# Mutating a minibinder against a peptidase C14 caspase domain

The surface we set our binder against centred on an exposed strand, with hydrophobic side chains along it, charged residues near both ends, and helices and loops alongside. It belonged to a peptidase C14 caspase domain-containing protein from Agaricomycetes incertae sedis.

Here is the target: MNIRGLEWGRGLEAFQHPQFMFSKCTGKKKALCIGINYTGQKNALHGCINDAKGVRKFLIDYYHYDPKRIVLLTDDARDPHDLPTKANILGAMRWLVRGARTHDALFLHYSGHGGQTRDRDGDEVDGYDEMIFPLDYNRAGTIIDDVIHDTVIKPLPPGCRLTAVFDVRSRLTMLINN

And here is the starting minibinder, 78 residues long: MPDRSRIERVIYDRDTGEIRINVLPPAPNGDRGAVLVSPGLAVIISPDQIIVRRLDPDGRVVQEVVLPPNENHTVRFR

In silico complex, binder last:
Amino acid sequence: MNIRGLEWGRGLEAFQHPQFMFSKCTGKKKALCIGINYTGQKNALHGCINDAKGVRKFLIDYYHYDPKRIVLLTDDARDPHDLPTKANILGAMRWLVRGARTHDALFLHYSGHGGQTRDRDGDEVDGYDEMIFPLDYNRAGTIIDDVIHDTVIKPLPPGCRLTAVFDVRSRLTMLINN
Amino acid sequence: MPDRSRIERVIYDRDTGEIRINVLPPAPNGDRGAVLVSPGLAVIISPDQIIVRRLDPDGRVVQEVVLPPNENHTVRFR
Repeated sequence: MNIRGLEWGRGLEAFQHPQFMFSKCTGKKKALCIGINYTGQKNALHGCINDAKGVRKFLIDYYHYDPKRIVLLTDDARDPHDLPTKANILGAMRWLVRGARTHDALFLHYSGHGGQTRDRDGDEVDGYDEMIFPLDYNRAGTIIDDVIHDTVIKPLPPGCRLTAVFDVRSRLTMLINN
Repeated sequence: MPDRSRIERVIYDRDTGEIRINVLPPAPNGDRGAVLVSPGLAVIISPDQIIVRRLDPDGRVVQEVVLPPNENHTVRFR
């Protein structure tokens, strides 16, 4: 705990090397943190909002992210623009990668439901469509991994780092045809 | 040095306890990255190894798995 920094820093310390080198981002740092409890819905979760806020705090305190360059979408938000609807999540993902340059460090964190598709025999398909379940998934649908890839990965320039974290609290099975 | 985009994806499934780590493309040249999955779980990706750590509320490492670098992994804590 000592000279290596705060408690989180201890867990992130690289194993002993003679010349420990912690790579520092030399470009801009941007993050999108999404936490959805689905309060008042059938499949409500617990702790997702707090986890997203915890990740935001970690990025600020330990990686010195500018709070103005972090978008936080949680379903306890008072501003409708900060609610984690499908439209808002996709818009924030586009914001995250907009103007991304070499040496930028981008961070995407999602805590909420995940999903899977099953074939007609009820077997889970390996490799599975990993999904984000927006707050309004019942009306607007989910965000599947192909859409995530096309939105935040494909547009990235060379030398841009993206870290994407999906903290899946529980999985929901989706019907193939709605 | 000119880089390709470095993409790290970590999926934590709390129902099964599985942690899936996708590193695309492989990490170049000794770059180190730390990925916070949740307040209690960190993934450290380096050229030499991938380390998955479960943390207590004080940030102390309570469990750790060391994995080969530059490949996908699925791991689970009990």

Every structure and binding effect that follows was computed, and none was measured.

The binder's first strand paired, backbone to backbone, with the target from Cys160 to Val168. Its third strand lay against target Phe58, His109, Thr163 and Val165. Each variant was made from the best design so far, which I will call the parent, and compared with it.

1. With Pro39 to Ile swapped in, the binder ended up weaker in the prediction, and the parent stayed. This loop proline had rested against target Asp51. The variant could not be placed reliably, so we can only infer that the loop preferred proline's compact, rigid ring.

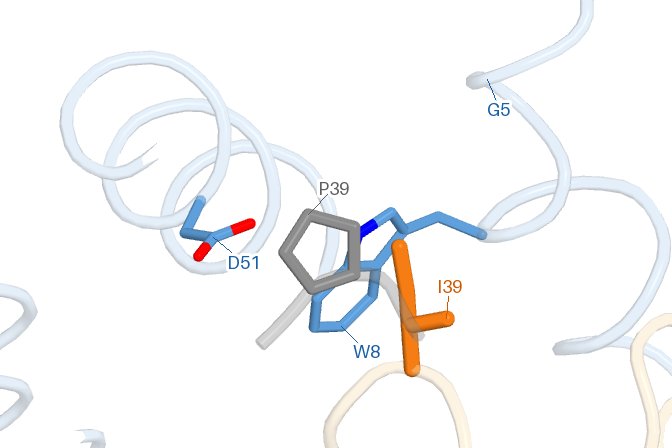
Binder Pro39 to Ile, with the old side chain in gray, the new one in orange, and target Gly5, Trp8 and Asp51 in blue. Only one of the repeated predictions is pictured each time, with dashes for its possible hydrogen bonds; the text goes by what most predictions agree on, which may be fewer bonds.

2. There was reason to expect that Arg14 to Ala made binding far weaker, and it was dropped. From the loop after the first strand, the arginine had formed salt bridges with target Asp51 and Asp167 and a backbone hydrogen bond with Val168, while lying against the like-charged Arg169. The variant's position was uncertain, but alanine cannot pair with either aspartate, which probably explained the loss.

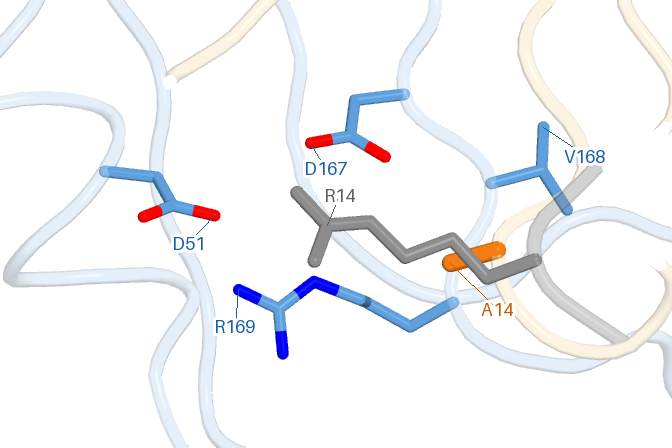
Binder Arg14 to Ala, laid onto the parent's pose, with target Asp51, Asp167, Val168 and Arg169.

3. Modeling suggested that, with Asp31 to Ser, Ala42 to Tyr and Ile51 to Phe, the binder lost affinity, so the parent remained. Loop residue Asp31 had only grazed target Ser23 and Arg161, fourth-strand Ala42 had brushed target Leu12, and fifth-strand Ile51 had made no lasting contact. With three mutations and no dependable complex, the loss could not be assigned.

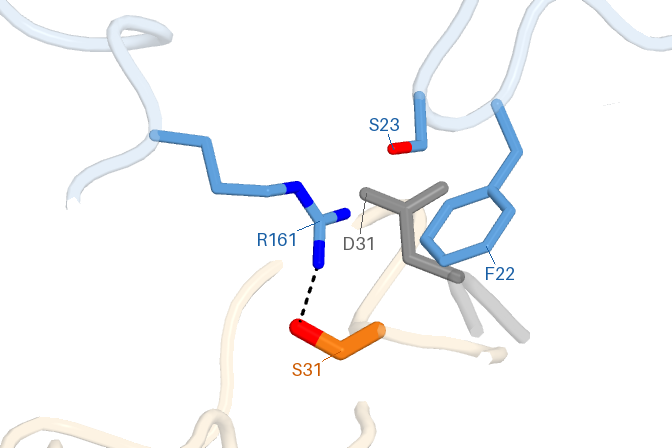
Binder Asp31 to Ser, with target Phe22, Ser23 and Arg161.

4. If Glu8 to Val went ahead, the prediction ran, the parent would be far outperformed, and this variant became the new parent. Both residues made first-strand backbone bonds to target Leu162 and Ala164, but valine gave up a hydrogen bond to Thr163. The binder shifted: its Ala34 backbone bonded to target Tyr63, and its Arg6 stopped leaning on target Arg161. Valine favors strands and has no charge to bury, so it plausibly steadied the pairing.

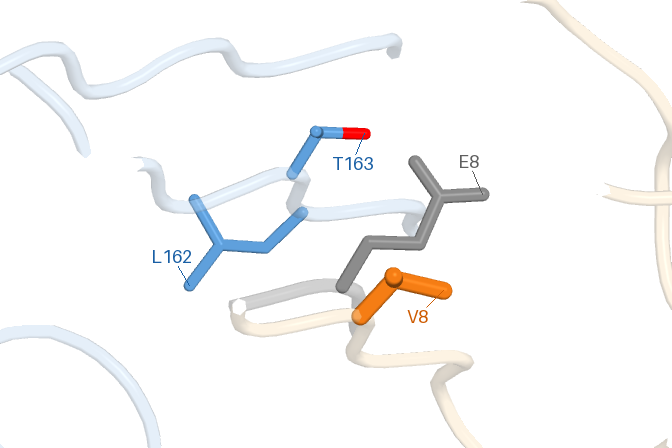
Binder Glu8 to Val, with target Leu162 and Thr163.

5. Swapping in Ile11 to Arg gave a far weaker predicted binder, which was discarded. The first-strand isoleucine had packed against target Glu130 and Phe166. Arginine kept both contacts and added Val168, so lost contacts did not explain the result. Perhaps a branched hydrocarbon suited the strand and the neighboring aromatic ring better than a flexible, charged chain.

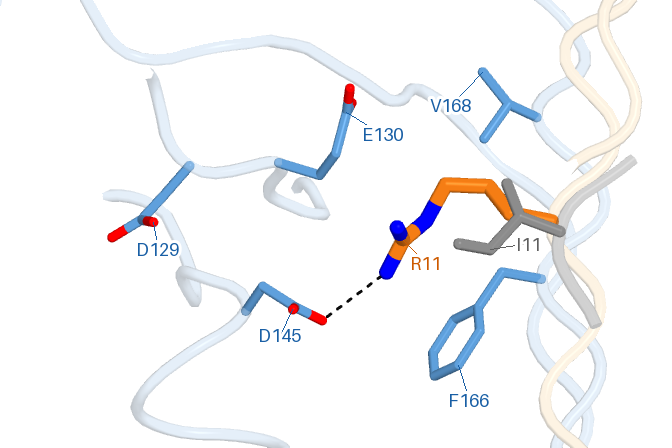
Binder Ile11 to Arg, with target Asp129, Glu130, Asp145, Phe166 and Val168.

6. Together, Ser5 to Pro, Ala34 to Val and Ala42 to Tyr were expected to make binding stronger, and all three were carried forward. Where serine had skimmed a target loop, Pro5 settled against that loop's Leu156 and Pro157. Third-strand Val34 kept the backbone bond to target Tyr63 and reached Met21, while Tyr42 met target Leu12, where alanine had lacked a steady contact. Binder Arg6 and Val8 also gained packing against target Arg161 and Thr163, respectively. Broader hydrophobic contact probably helped, though no single mutation could take the credit, and Tyr42 had also appeared in the rejected third variant.

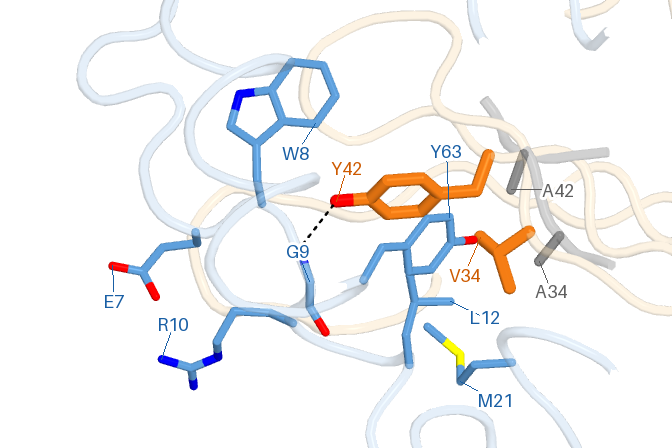
Binder Ala34 to Val and Ala42 to Tyr, with target residues including Trp8, Leu12, Met21 and Tyr63.

7. Modeling suggested that, upon mutation of Ile19 to Leu, the binder gained affinity, and this became the parent. Neither side chain, on the second strand, steadily touched the target. Elsewhere, binder Asp13 gained hydrogen bonds to target Ser170 and packing against Val168, while binder Tyr12, Arg14 and Val34 lost packing against target Asp167, Val168 and Met21, respectively. The effect was presumably indirect, through an adjustment within the binder.

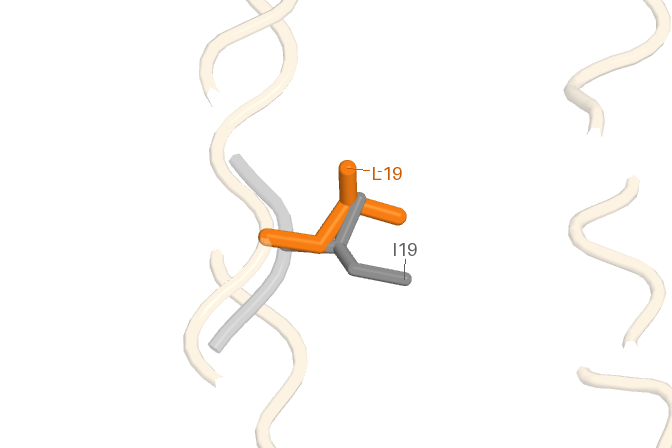
Binder Ile19 to Leu, with no target residue near enough to draw.

8. If Ile7 to Val, Val8 to Glu and Ile44 to Val went ahead, the parent was predicted to remain much the better binder, so it was kept. Position 7 traded packing against target Ile153 and Leu162 for a backbone bond to Thr163. Position 8 lost its backbone bond to target Leu162 and its packing against Thr163, whereas position 44 still touched target Phe15. Binder Arg4 and Pro5 also lost their hold. The start of the strand pairing seemed to fray, consistent with the earlier preference for Val8, although the other mutations may have contributed.

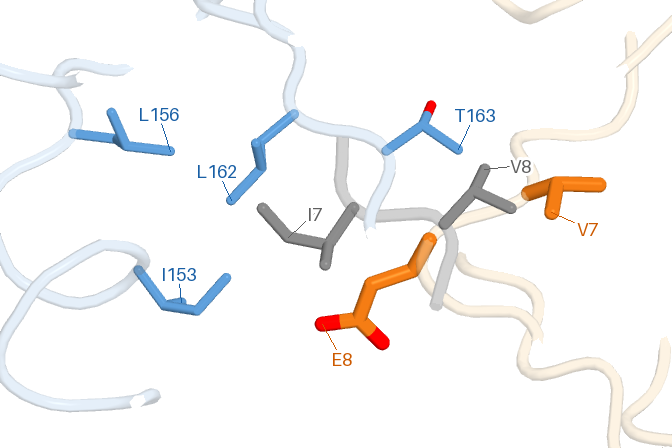
Binder Val8 to Glu and Ile7 to Val, with target Ile153, Leu156, Leu162 and Thr163.

9. With Arg53 to Glu swapped in, predicted binding ended up much like the parent's, and the mutation was not retained. The fifth-strand arginine had grazed target Phe15; glutamate met target Gly9 and bonded to the backbone of Arg10. As the binder shifted, its Leu36 reached target Val55, but its Pro39, Tyr42 and Ile44 left target Trp8, Leu12 and Phe15, respectively. Gains and losses apparently cancelled.

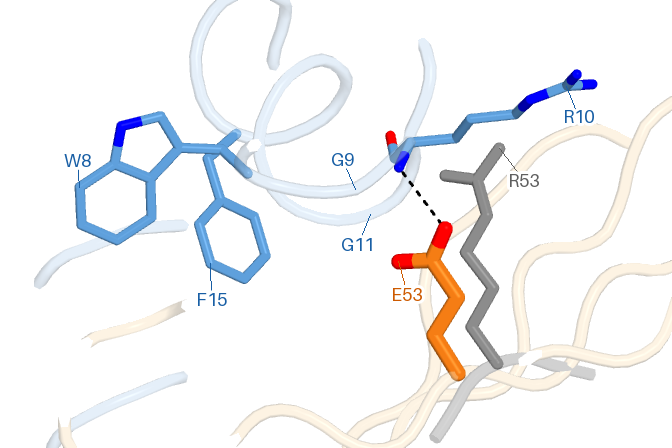
Binder Arg53 to Glu, with target Trp8, Gly9, Arg10, Gly11 and Phe15.

10. There was reason to expect that Ile11 to Val, Asp31 to Lys and Leu55 to Tyr weakened binding greatly, and the parent stood. Val11 still touched target Glu130 and Phe166, and fifth-strand Tyr55 added target Phe15 to leucine's contact with Gly11. But Asp31 had by now formed a salt bridge with target Arg161, and lysine held no steady contact. Binder Asp13 also lost its bonds to target Ser170, and Asp15 its packing against target Arg171. The charge reversal was a plausible cause, though it was not isolated.

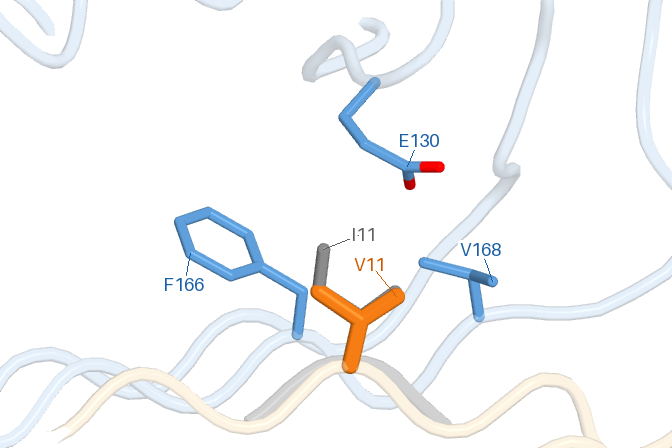
Binder Ile11 to Val, with target Glu130, Phe166 and Val168.

11. Modeling suggested that Arg6 to Lys cost the binder affinity, so arginine stayed. Both residues began the first strand with backbone bonds to target Cys160 and Leu162, and both lay against Arg161. Binder Val34 even gained a backbone bond to target Phe20. However, lysine's more concentrated positive charge sat close to target Arg161, which may have increased repulsion.

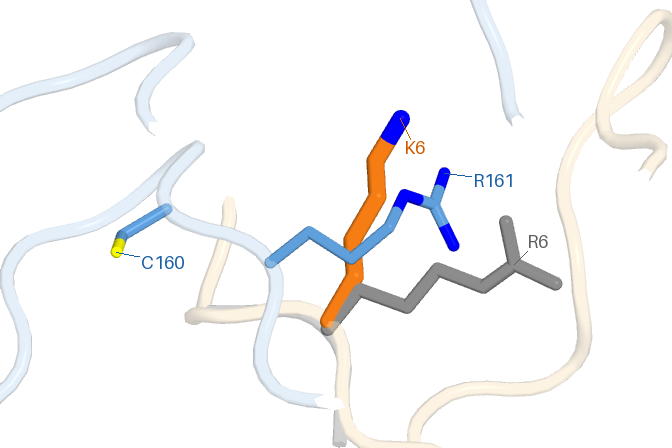
Binder Arg6 to Lys, with target Cys160 and Arg161.

12. If Asp31 to Glu, Arg53 to Glu and Val65 to Ile went ahead, the parent would be roughly matched in predicted binding, so it was not replaced. Glu31 preserved the salt bridge to target Arg161, though not the packing. Position 53 went from skimming target Phe15 to skimming Gly9 through Gly11, and sixth-strand position 65 remained without a steady partner. New contacts, including a salt bridge from binder Glu64 to target Arg10, apparently offset packing lost by binder Pro5, Pro39 and Tyr42.

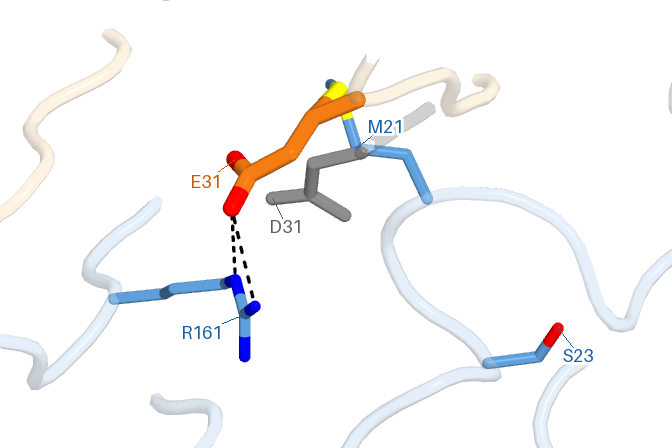
Binder Asp31 to Glu, with target Met21, Ser23 and Arg161.

13. Swapping in Arg14 to Glu, Arg32 to Asp and Pro39 to Trp left the binder far weaker in the model, and none was kept. Glu14 formed salt bridges with the target's Arg4 and Arg169, but put negative charge beside Asp51 and Asp167, arginine's former partners. Loop position 32 stayed peripheral, Trp39 kept target Trp8 but exchanged Asp51 for Glu7, and binder Asp13 traded target Val168 and Ser170 for Arg171. Losing Arg14 probably mattered, given the alanine result, though the other mutations could have added to the damage.

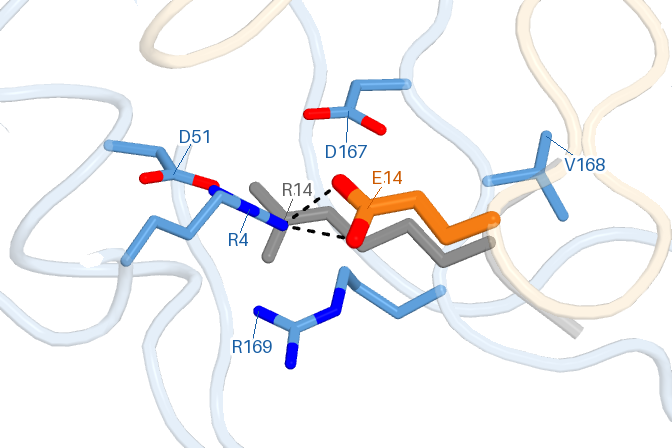
Binder Arg14 to Glu, with target Arg4, Asp51, Asp167, Val168 and Arg169.

14. Val10 to Ile was expected to make binding neither noticeably stronger nor weaker, and valine stayed. Both made first-strand backbone bonds to target Ala164 and Phe166, suggesting that either branched residue served. Binder Asp31, Val35 and Leu36 gained packing, while binder Arg9 left target Phe166. Binder Asp13 lost its bonds to target Ser170 here too, so those bonds alone were unlikely to decide an outcome.

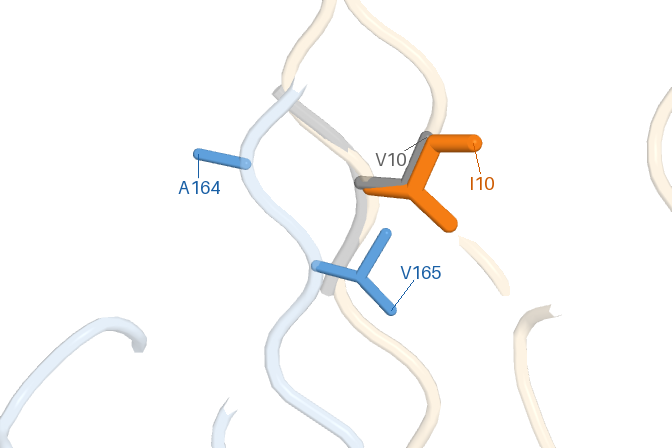
Binder Val10 to Ile, with target Ala164 and Val165.

15. Modeling suggested that, with Arg4 to Ser, Val37 to Ser and Ser38 to Gly, the binder lost a great deal of affinity, and the parent was retained. Loop position 4 kept its backbone bond to target Gly159, and position 38 stayed marginal. Third-strand Val37 had packed against target Val165 and bonded through its backbone to His109; serine merely brushed Val165 and Asp167. Among other rearrangements, binder Arg14 lost its salt bridge to target Asp51. A small polar residue followed by flexible glycine may have loosened the third strand.

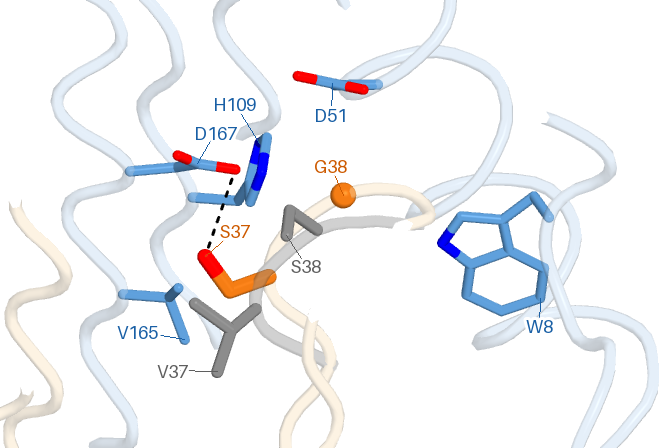
Binder Val37 to Ser and Ser38 to Gly, with target Trp8, Asp51, His109, Val165 and Asp167.

The best design overall was therefore the seventh variant, carrying Ser5 to Pro, Glu8 to Val, Ile19 to Leu, Ala34 to Val and Ala42 to Tyr. It was predicted to bind far better than the start, through a confidently modelled interface.

Here is its sequence: MPDRPRIVRVIYDRDTGELRINVLPPAPNGDRGVVLVSPGLYVIISPDQIIVRRLDPDGRVVQEVVLPPNENHTVRFR

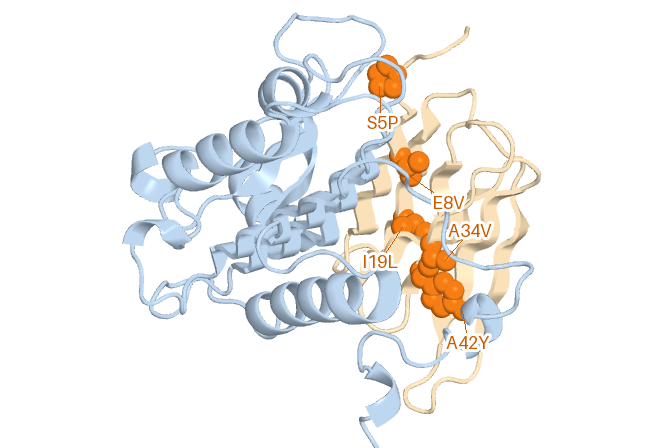
The whole final complex, with the target in pale blue, the binder in pale orange, and side chains that differ from the start as orange spheres.

So what did this target want? The predictions favored a binder strand, positions 6 to 12, paired along target Cys160 to Val168. Single mutations supported arginine over lysine at 6, valine over glutamate at 8, valine or isoleucine at 10, and isoleucine over arginine at 11. They also supported Arg14 facing target Asp51 and Asp167, proline at 39, and leucine at 19, away from the interface.

Less directly, the combined mutations favored hydrophobic packing from binder Pro5, Ile7, Val34, Val37 and Tyr42, and an acidic residue at 31 facing target Arg161. The predictions argued against charging positions 8 or 11, removing or reversing the charge at 14 and, more tentatively, shrinking the side chains at 7 and 37 or making 31 positive.